# Designing a minibinder against a DUF1653 protein

The target is a DUF1653 domain-containing protein from Nitratidesulfovibrio.

Target sequence: MPRNERGNGHGGSGLDKTGQAPDRHGVSEATLSGHAFFRHFKGRYYQVVGEALDTATEGRVVVYRTLYPSGHALFTRPYDDFHGWKDSADGQRVRRFAPVAHADLPDDARAHVVAELRLPSQ

Starting binder: QPEEYEVESRILFEGISEASARRTARVVLARLYGVSEGDVTITAVHERIDEDEIINDVSARVRRRRRR

Backbone model:
């Protein structure tokens, strides 16, 4: 009986095609599943590659990259800003970055994912 | 064959001061390219305000070695 599908972010779309290697990559999929891919409120997609600590302020900084062509290798924001909300004109609140599963990425964004890119923690 | 070369790289800091951007850029780019921080040279920092956020656009040269 094949495995049901816990996707696998590394090396395998051996399950359905949610594009994940569920079993042998549980570490990478579990580590990335709710926190690696995001849709910005303006509609573009990004991959978080890690965090940095600004040692002078002790502030956490989220480090991420675009899932579309860009001239910048990386983008950063303070942790609370990245995970924060934007107010719309009439009381609607949206996340600045909303989590998105790998399988729910549009095909063009998914093609830009770099599965082995990890910024080491500090 | 194996030789040192430099790569130009840019990293954008949103909501982060120039001083923090300079410090953090060196650390982050060194880790991204697998080099020491001394191999990262900040070549430009352009600060601007966009929608009431400070933006610091950092350019750097990163010294690397060609793999075999």
């Amino acid at each position: 009986m094949p495995r049901n599908e816990r996707g696998n972010g590394h090396g395998g779309s051996g399950l359905d095609k949610t594009g994940q290697a569920p079993d042998r990559h549980g570490v990478s999929e579990a580590t990335l599943s709710g926190h690696a891919f995001f849709r910005h409120f303006k509609g573009r997609y990004y991959q978080v590659v890690g965090e940095a600590l600004d040692t002078a302020t002790e502030g956490r900084v989220v480090v991420y990259r675009t899932l579309y062509p860009s001239g910048h290798a990386l983008f950063t924001r303070p942790y609370d800003d990245f995970h924060g909300w934007k107010d719309s004109a009439d009381g609607q609140r949206v996340r600045r970055f909303a989590p998105v599963a790998h399988a729910d990425l549009p095909d063009d964004a998914r093609a830009h994912v770099v599965a082995e890119l990890r910024l080491p923690s500090q | 064959q194996p030789e040192e070369y430099e790569v130009e790289s840019r990293i954008l800091f949103e909501g982060i001061s120039e001083a923090s951007a300079r410090r953090t850029a060196r650390v982050v780019l060194a880790r991204l390219y697998g080099v020491s921080e001394g191999d990262v040279t900040i070549t430009a920092v352009h600060e601007r305000i966009d929608e009431d956020e400070i933006i610091n656009d950092v350019s750097a040269r990163v010294r690397r070695r060609r793999r075999r």

All structures and binding effects here come from computation, not measurement.

Round 1. R23E, in the binder's helix, leaves predicted binding unchanged. The arginine forms a salt bridge with target D54 and rests against A56, whereas glutamate lies against target T55. Since reversing the charge is tolerated, that bridge probably contributes little. The starting design remains the incumbent.

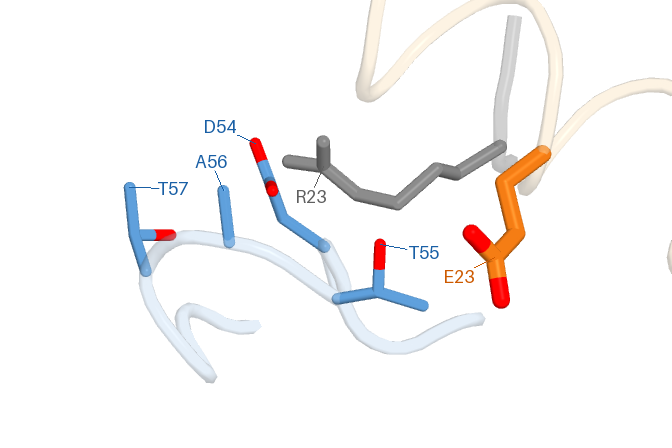
R23E beside target D54, T55 and A56, with the old side chain gray, the new one orange and target residues blue. Only one of the repeated predictions is pictured each time, with dashes for its possible hydrogen bonds; some don't hold up in repeat predictions, and the text doesn't count them.

Round 2. With E14H in the first strand and T24I in the helix, computed binding goes up. Histidine trades a salt bridge to target R77 for a hydrogen bond and loses one to Y64, while its backbone stays paired with target T76. Where threonine only grazed the target, isoleucine settles against its D54 and V61. Added nonpolar contact may help, though neither change is tested alone. Both enter the incumbent.

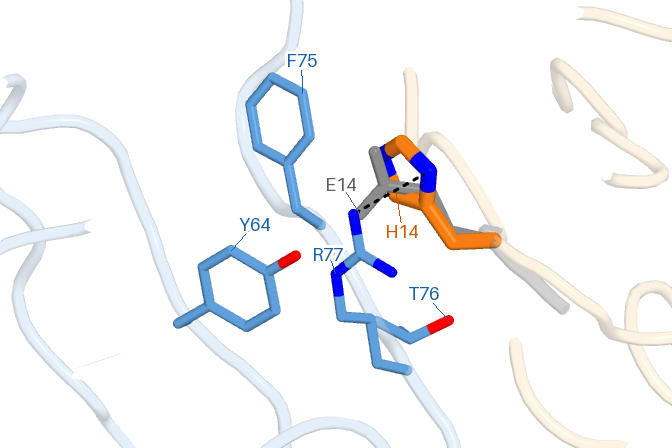
E14H with target Y64, T76 and R77.

Round 3. S9P and R64L, in the first and third strands, make no real difference to the modelled interaction. Serine and proline alike only brush target A73, and neither residue at binder position 64 holds a lasting contact. Both sites seem peripheral, and neither change is kept.

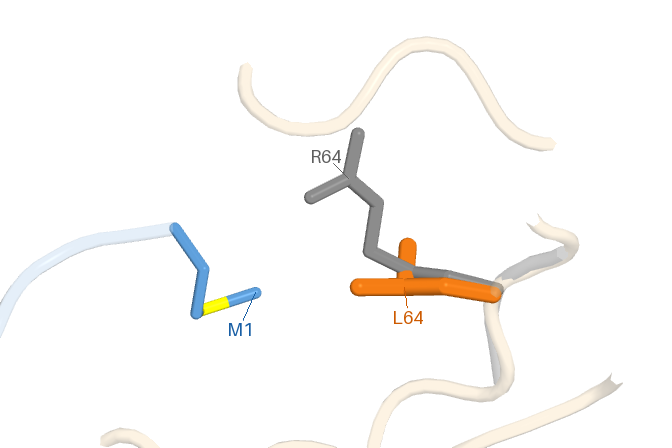
R64L and target M1, with the old binder overlaid on the new pose.

Round 4. H14N with I24L is expected to bind about as well as the incumbent, which stays. In a shifted pose, asparagine recovers the hydrogen bond to target Y64, and leucine covers target D54 and V61 as isoleucine did. The two similarly sized hydrophobic residues appear to do the same job.

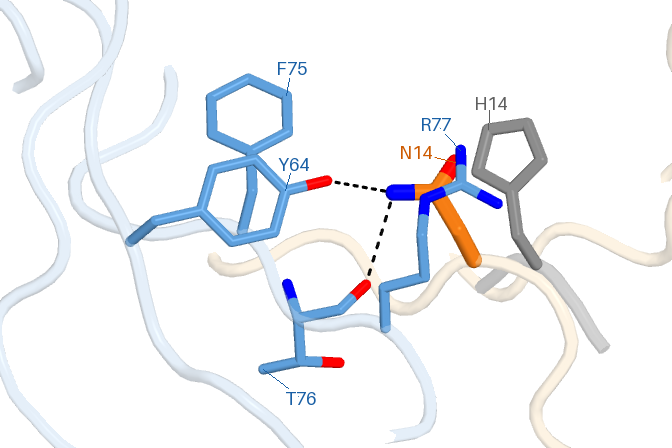
H14N alongside target Y64, T76 and R77.

Round 5. D57P, in the third strand, sends computed binding sharply down and is discarded. Aspartate hydrogen-bonds to target H72, which proline hardly reaches. The pose moves, and binder R10 loses its own bond to that histidine. Proline lacks a backbone NH, so it may also disturb the binder's sheet.

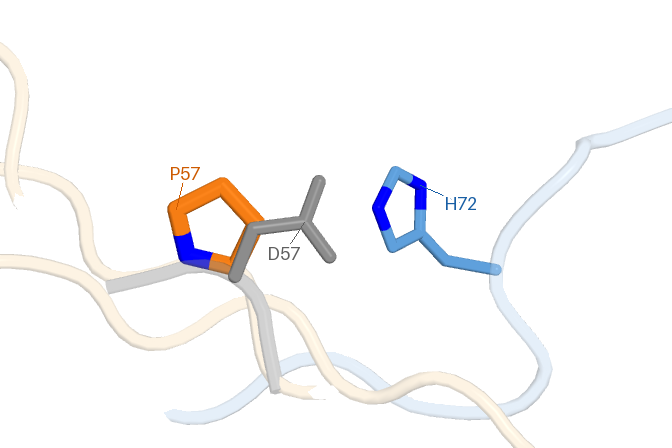
D57P next to target H72.

Round 6. After L12Y and F13Y in the first strand, the modelled interaction gets much weaker, and the pair is dropped. Backbone pairing with target L74 and T76 survives, but the pose shifts, binder position 12 loses contact with target H72, and binder R10 no longer hydrogen-bonds to it. The bulkier ring at 12 may fit poorly, although either tyrosine could be responsible.

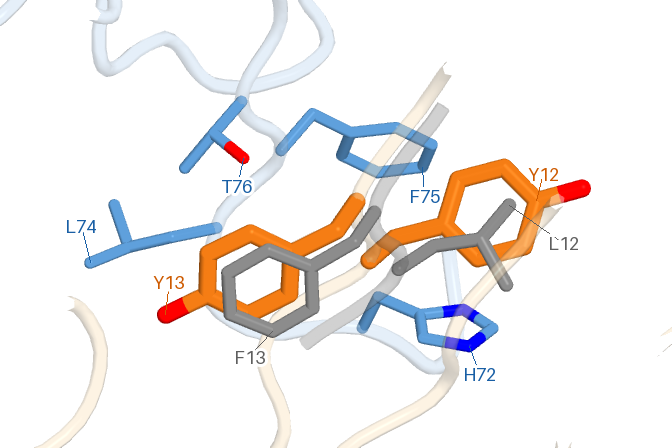
L12Y and F13Y against target H72, L74, F75 and T76.

Round 7. R10Y in the first strand and I16W in the following loop reduce predicted binding. Tyrosine still leans on target H72 but lacks arginine's hydrogen bond to it and the backbone bond to target L74. Tryptophan adds contact with target R60 and a hydrogen bond to T76 as the binder repositions. Those gains apparently fail to offset the losses, so the incumbent stands.

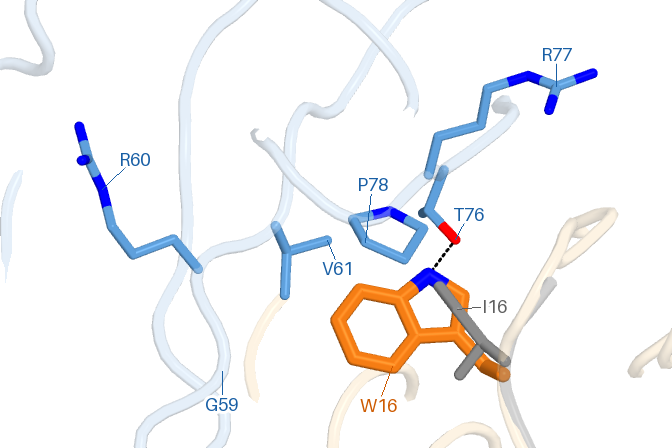
I16W among target R60, V61, T76, R77 and P78, with the old binder overlaid on the new pose.

Round 8. Computed binding holds level with H14D. The pose adjusts and aspartate forms a salt bridge with target R77, keeping the backbone bond to T76. A charge pair seems to offer no advantage here, perhaps because water competes for both partners. Histidine stays.

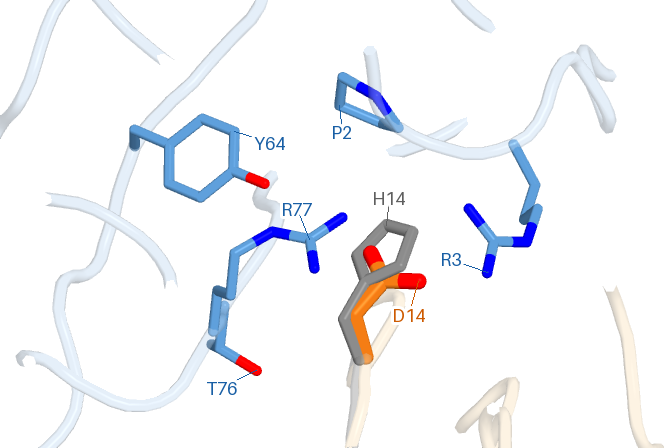
H14D near target Y64, T76 and R77, with the old binder overlaid on the new pose.

Round 9. E51D shortens a binder loop residue, and predicted binding is unchanged. The incumbent's glutamate only skims target K42, and aspartate has no consistent partner, suggesting there is little to lose. The change is not adopted.

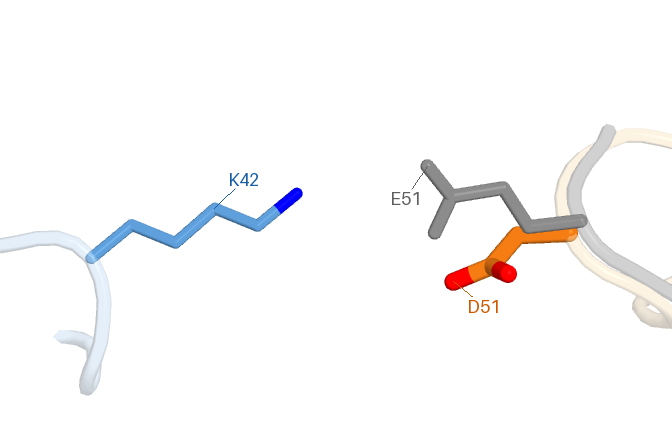
E51D and target K42.

Round 10. Combining L12T with the helix change L32Y is expected to give a weaker binder. Threonine hydrogen-bonds to target H72 in place of leucine's nonpolar contact, while tyrosine sits more fully against target L74, L117 and L119. However, the pose shifts and binder D57 loses its bond to target H72, which may outweigh the new contacts. Both leucines remain.

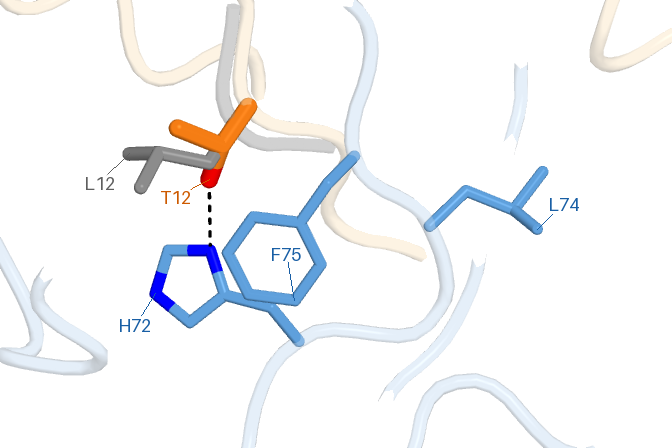
L12T with target H72, L74 and F75, with the old binder overlaid on the new pose.

Round 11. F13Q leaves the modelled interaction about as strong as before. Glutamine keeps the contact with target T76 and adds a hydrogen bond, while binder I16 slips away from target V61, T76 and R77. An aromatic ring seems optional here, but the incumbent retains it.

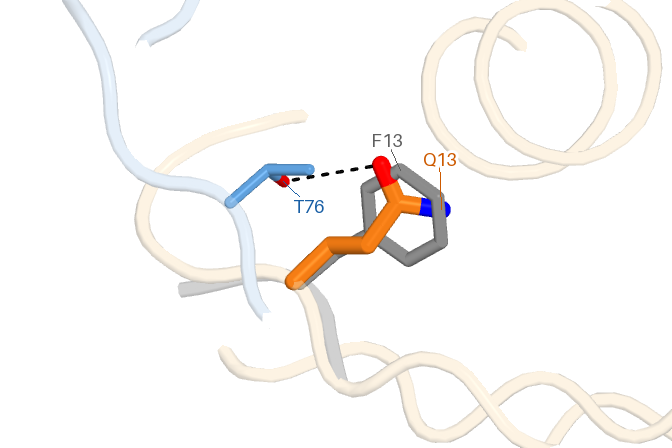
F13Q beside target T76.

Round 12. Predicted binding is greatly reduced by S20Y in the helix together with D57S. Tyrosine gives up serine's hydrogen bond to target D54 and lies against target T57. Binder S57 still bonds to target H72, but binder R10 stops doing so, and binder I16 loses some packing. The damage could originate at either site, and neither change is kept.

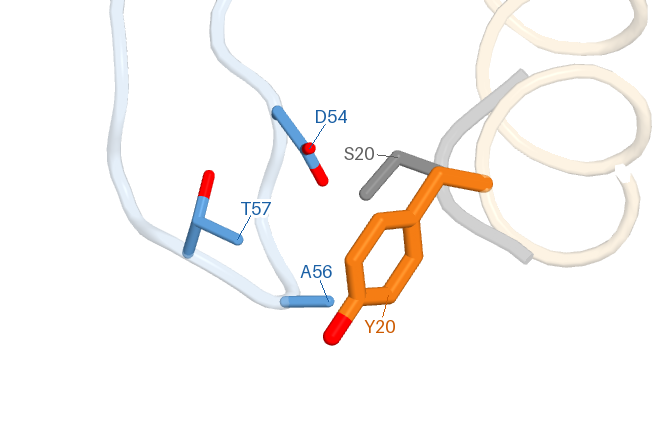
S20Y near target D54, A56 and T57.

Round 13. With S20R and L32I, computed binding goes down. Arginine turns the hydrogen bond to target D54 into a salt bridge, and isoleucine makes firmer contact with target L119. Both look favorable, so the contacts do not explain the decline. The incumbent holds.

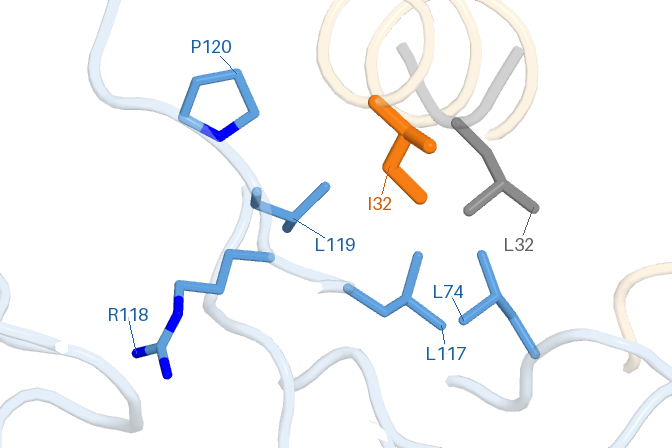
L32I among target L74, L117 and L119.

Round 14. H14V and I24V neither raise nor lower predicted binding, and are set aside. Binder V14 cannot hydrogen-bond through its side chain, yet still touches target R77 and pairs with the backbone of T76. Binder V24 reaches target D54 but no longer V61. At position 14, the backbone appears to matter more than the side chain.

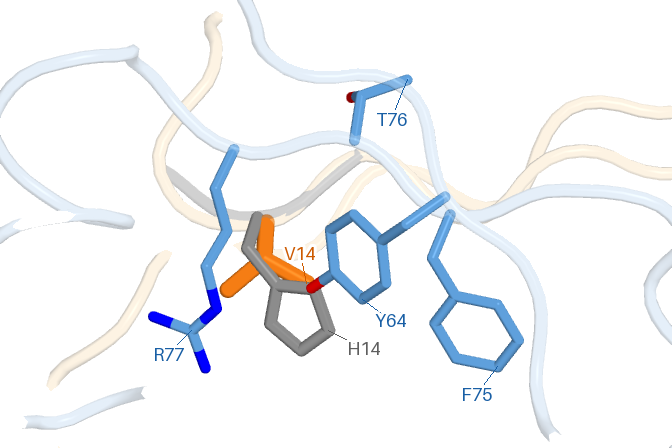
H14V with target Y64, T76 and R77.

Round 15. V27D puts an acid on the helix, and the modelled interaction gets stronger. Valine has no stable target contact, and aspartate only lightly touches target A52 and Q122, while binder R23 loses its salt bridge to target D54. A polar residue may suit this edge of the interface, but the contacts offer no clear explanation. D27 joins the incumbent.

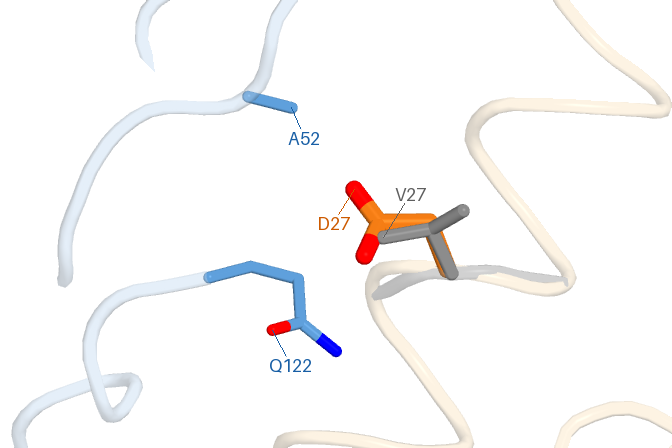
V27D near target A52 and Q122, with the old binder overlaid on the new pose.

Round 16. Predicted binding is unchanged by D27N with R64L, so the incumbent stays. Asparagine makes the same glancing contacts with target A52 and Q122, and binder position 64 again has no regular partner. This suggests that position 27 does not need a negative charge.

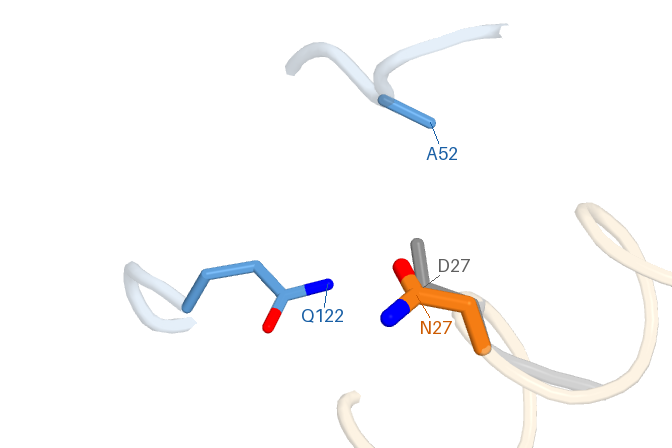
D27N beside target A52 and Q122.

The best design carries E14H, T24I and V27D. It is expected to be a much stronger binder than the starting design, and its interface is predicted with confidence.

Final binder: QPEEYEVESRILFHGISEASARRIARDVLARLYGVSEGDVTITAVHERIDEDEIINDVSARVRRRRRR

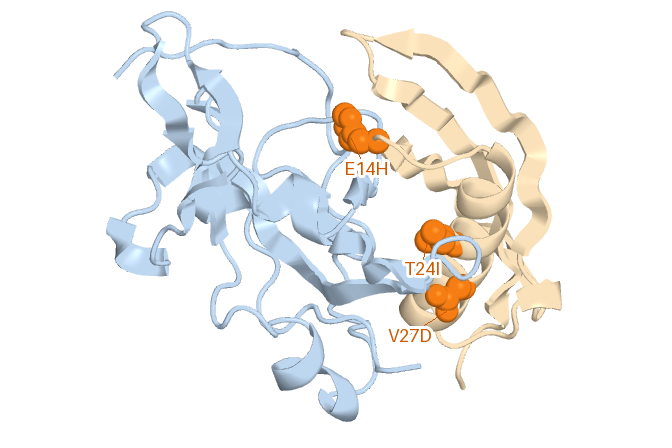
The final complex, with the target pale blue, the binder pale orange and side chains that differ from the start as orange spheres.

The predictions favor a binder whose first strand pairs, through the backbone at positions 10, 12 and 14, with target A73, L74 and T76. Around target H72, they favor hydrogen-bonding side chains at binder positions 10 and 57, here arginine and aspartate, with leucine at 12. Every variant that loses either hydrogen bond has lower computed binding, though most carry two changes. Binder positions 13 and 14 are more forgiving: 13 accepts glutamine, and 14 needs no salt bridge.

Elsewhere on the binder, the preferred pattern is isoleucine at 16, a small hydrogen-bond donor at 20 facing target D54, an aliphatic residue at 24 and a small polar one at 27. Binder V28, R31 and L32 cover target L119, and binder E53 pairs with target R77, though of these only L32 is varied. The predictions argue against proline at binder position 57 and, less certainly because the changes come in pairs, against bulky replacements at 12, 16 and 20, even when they add contacts.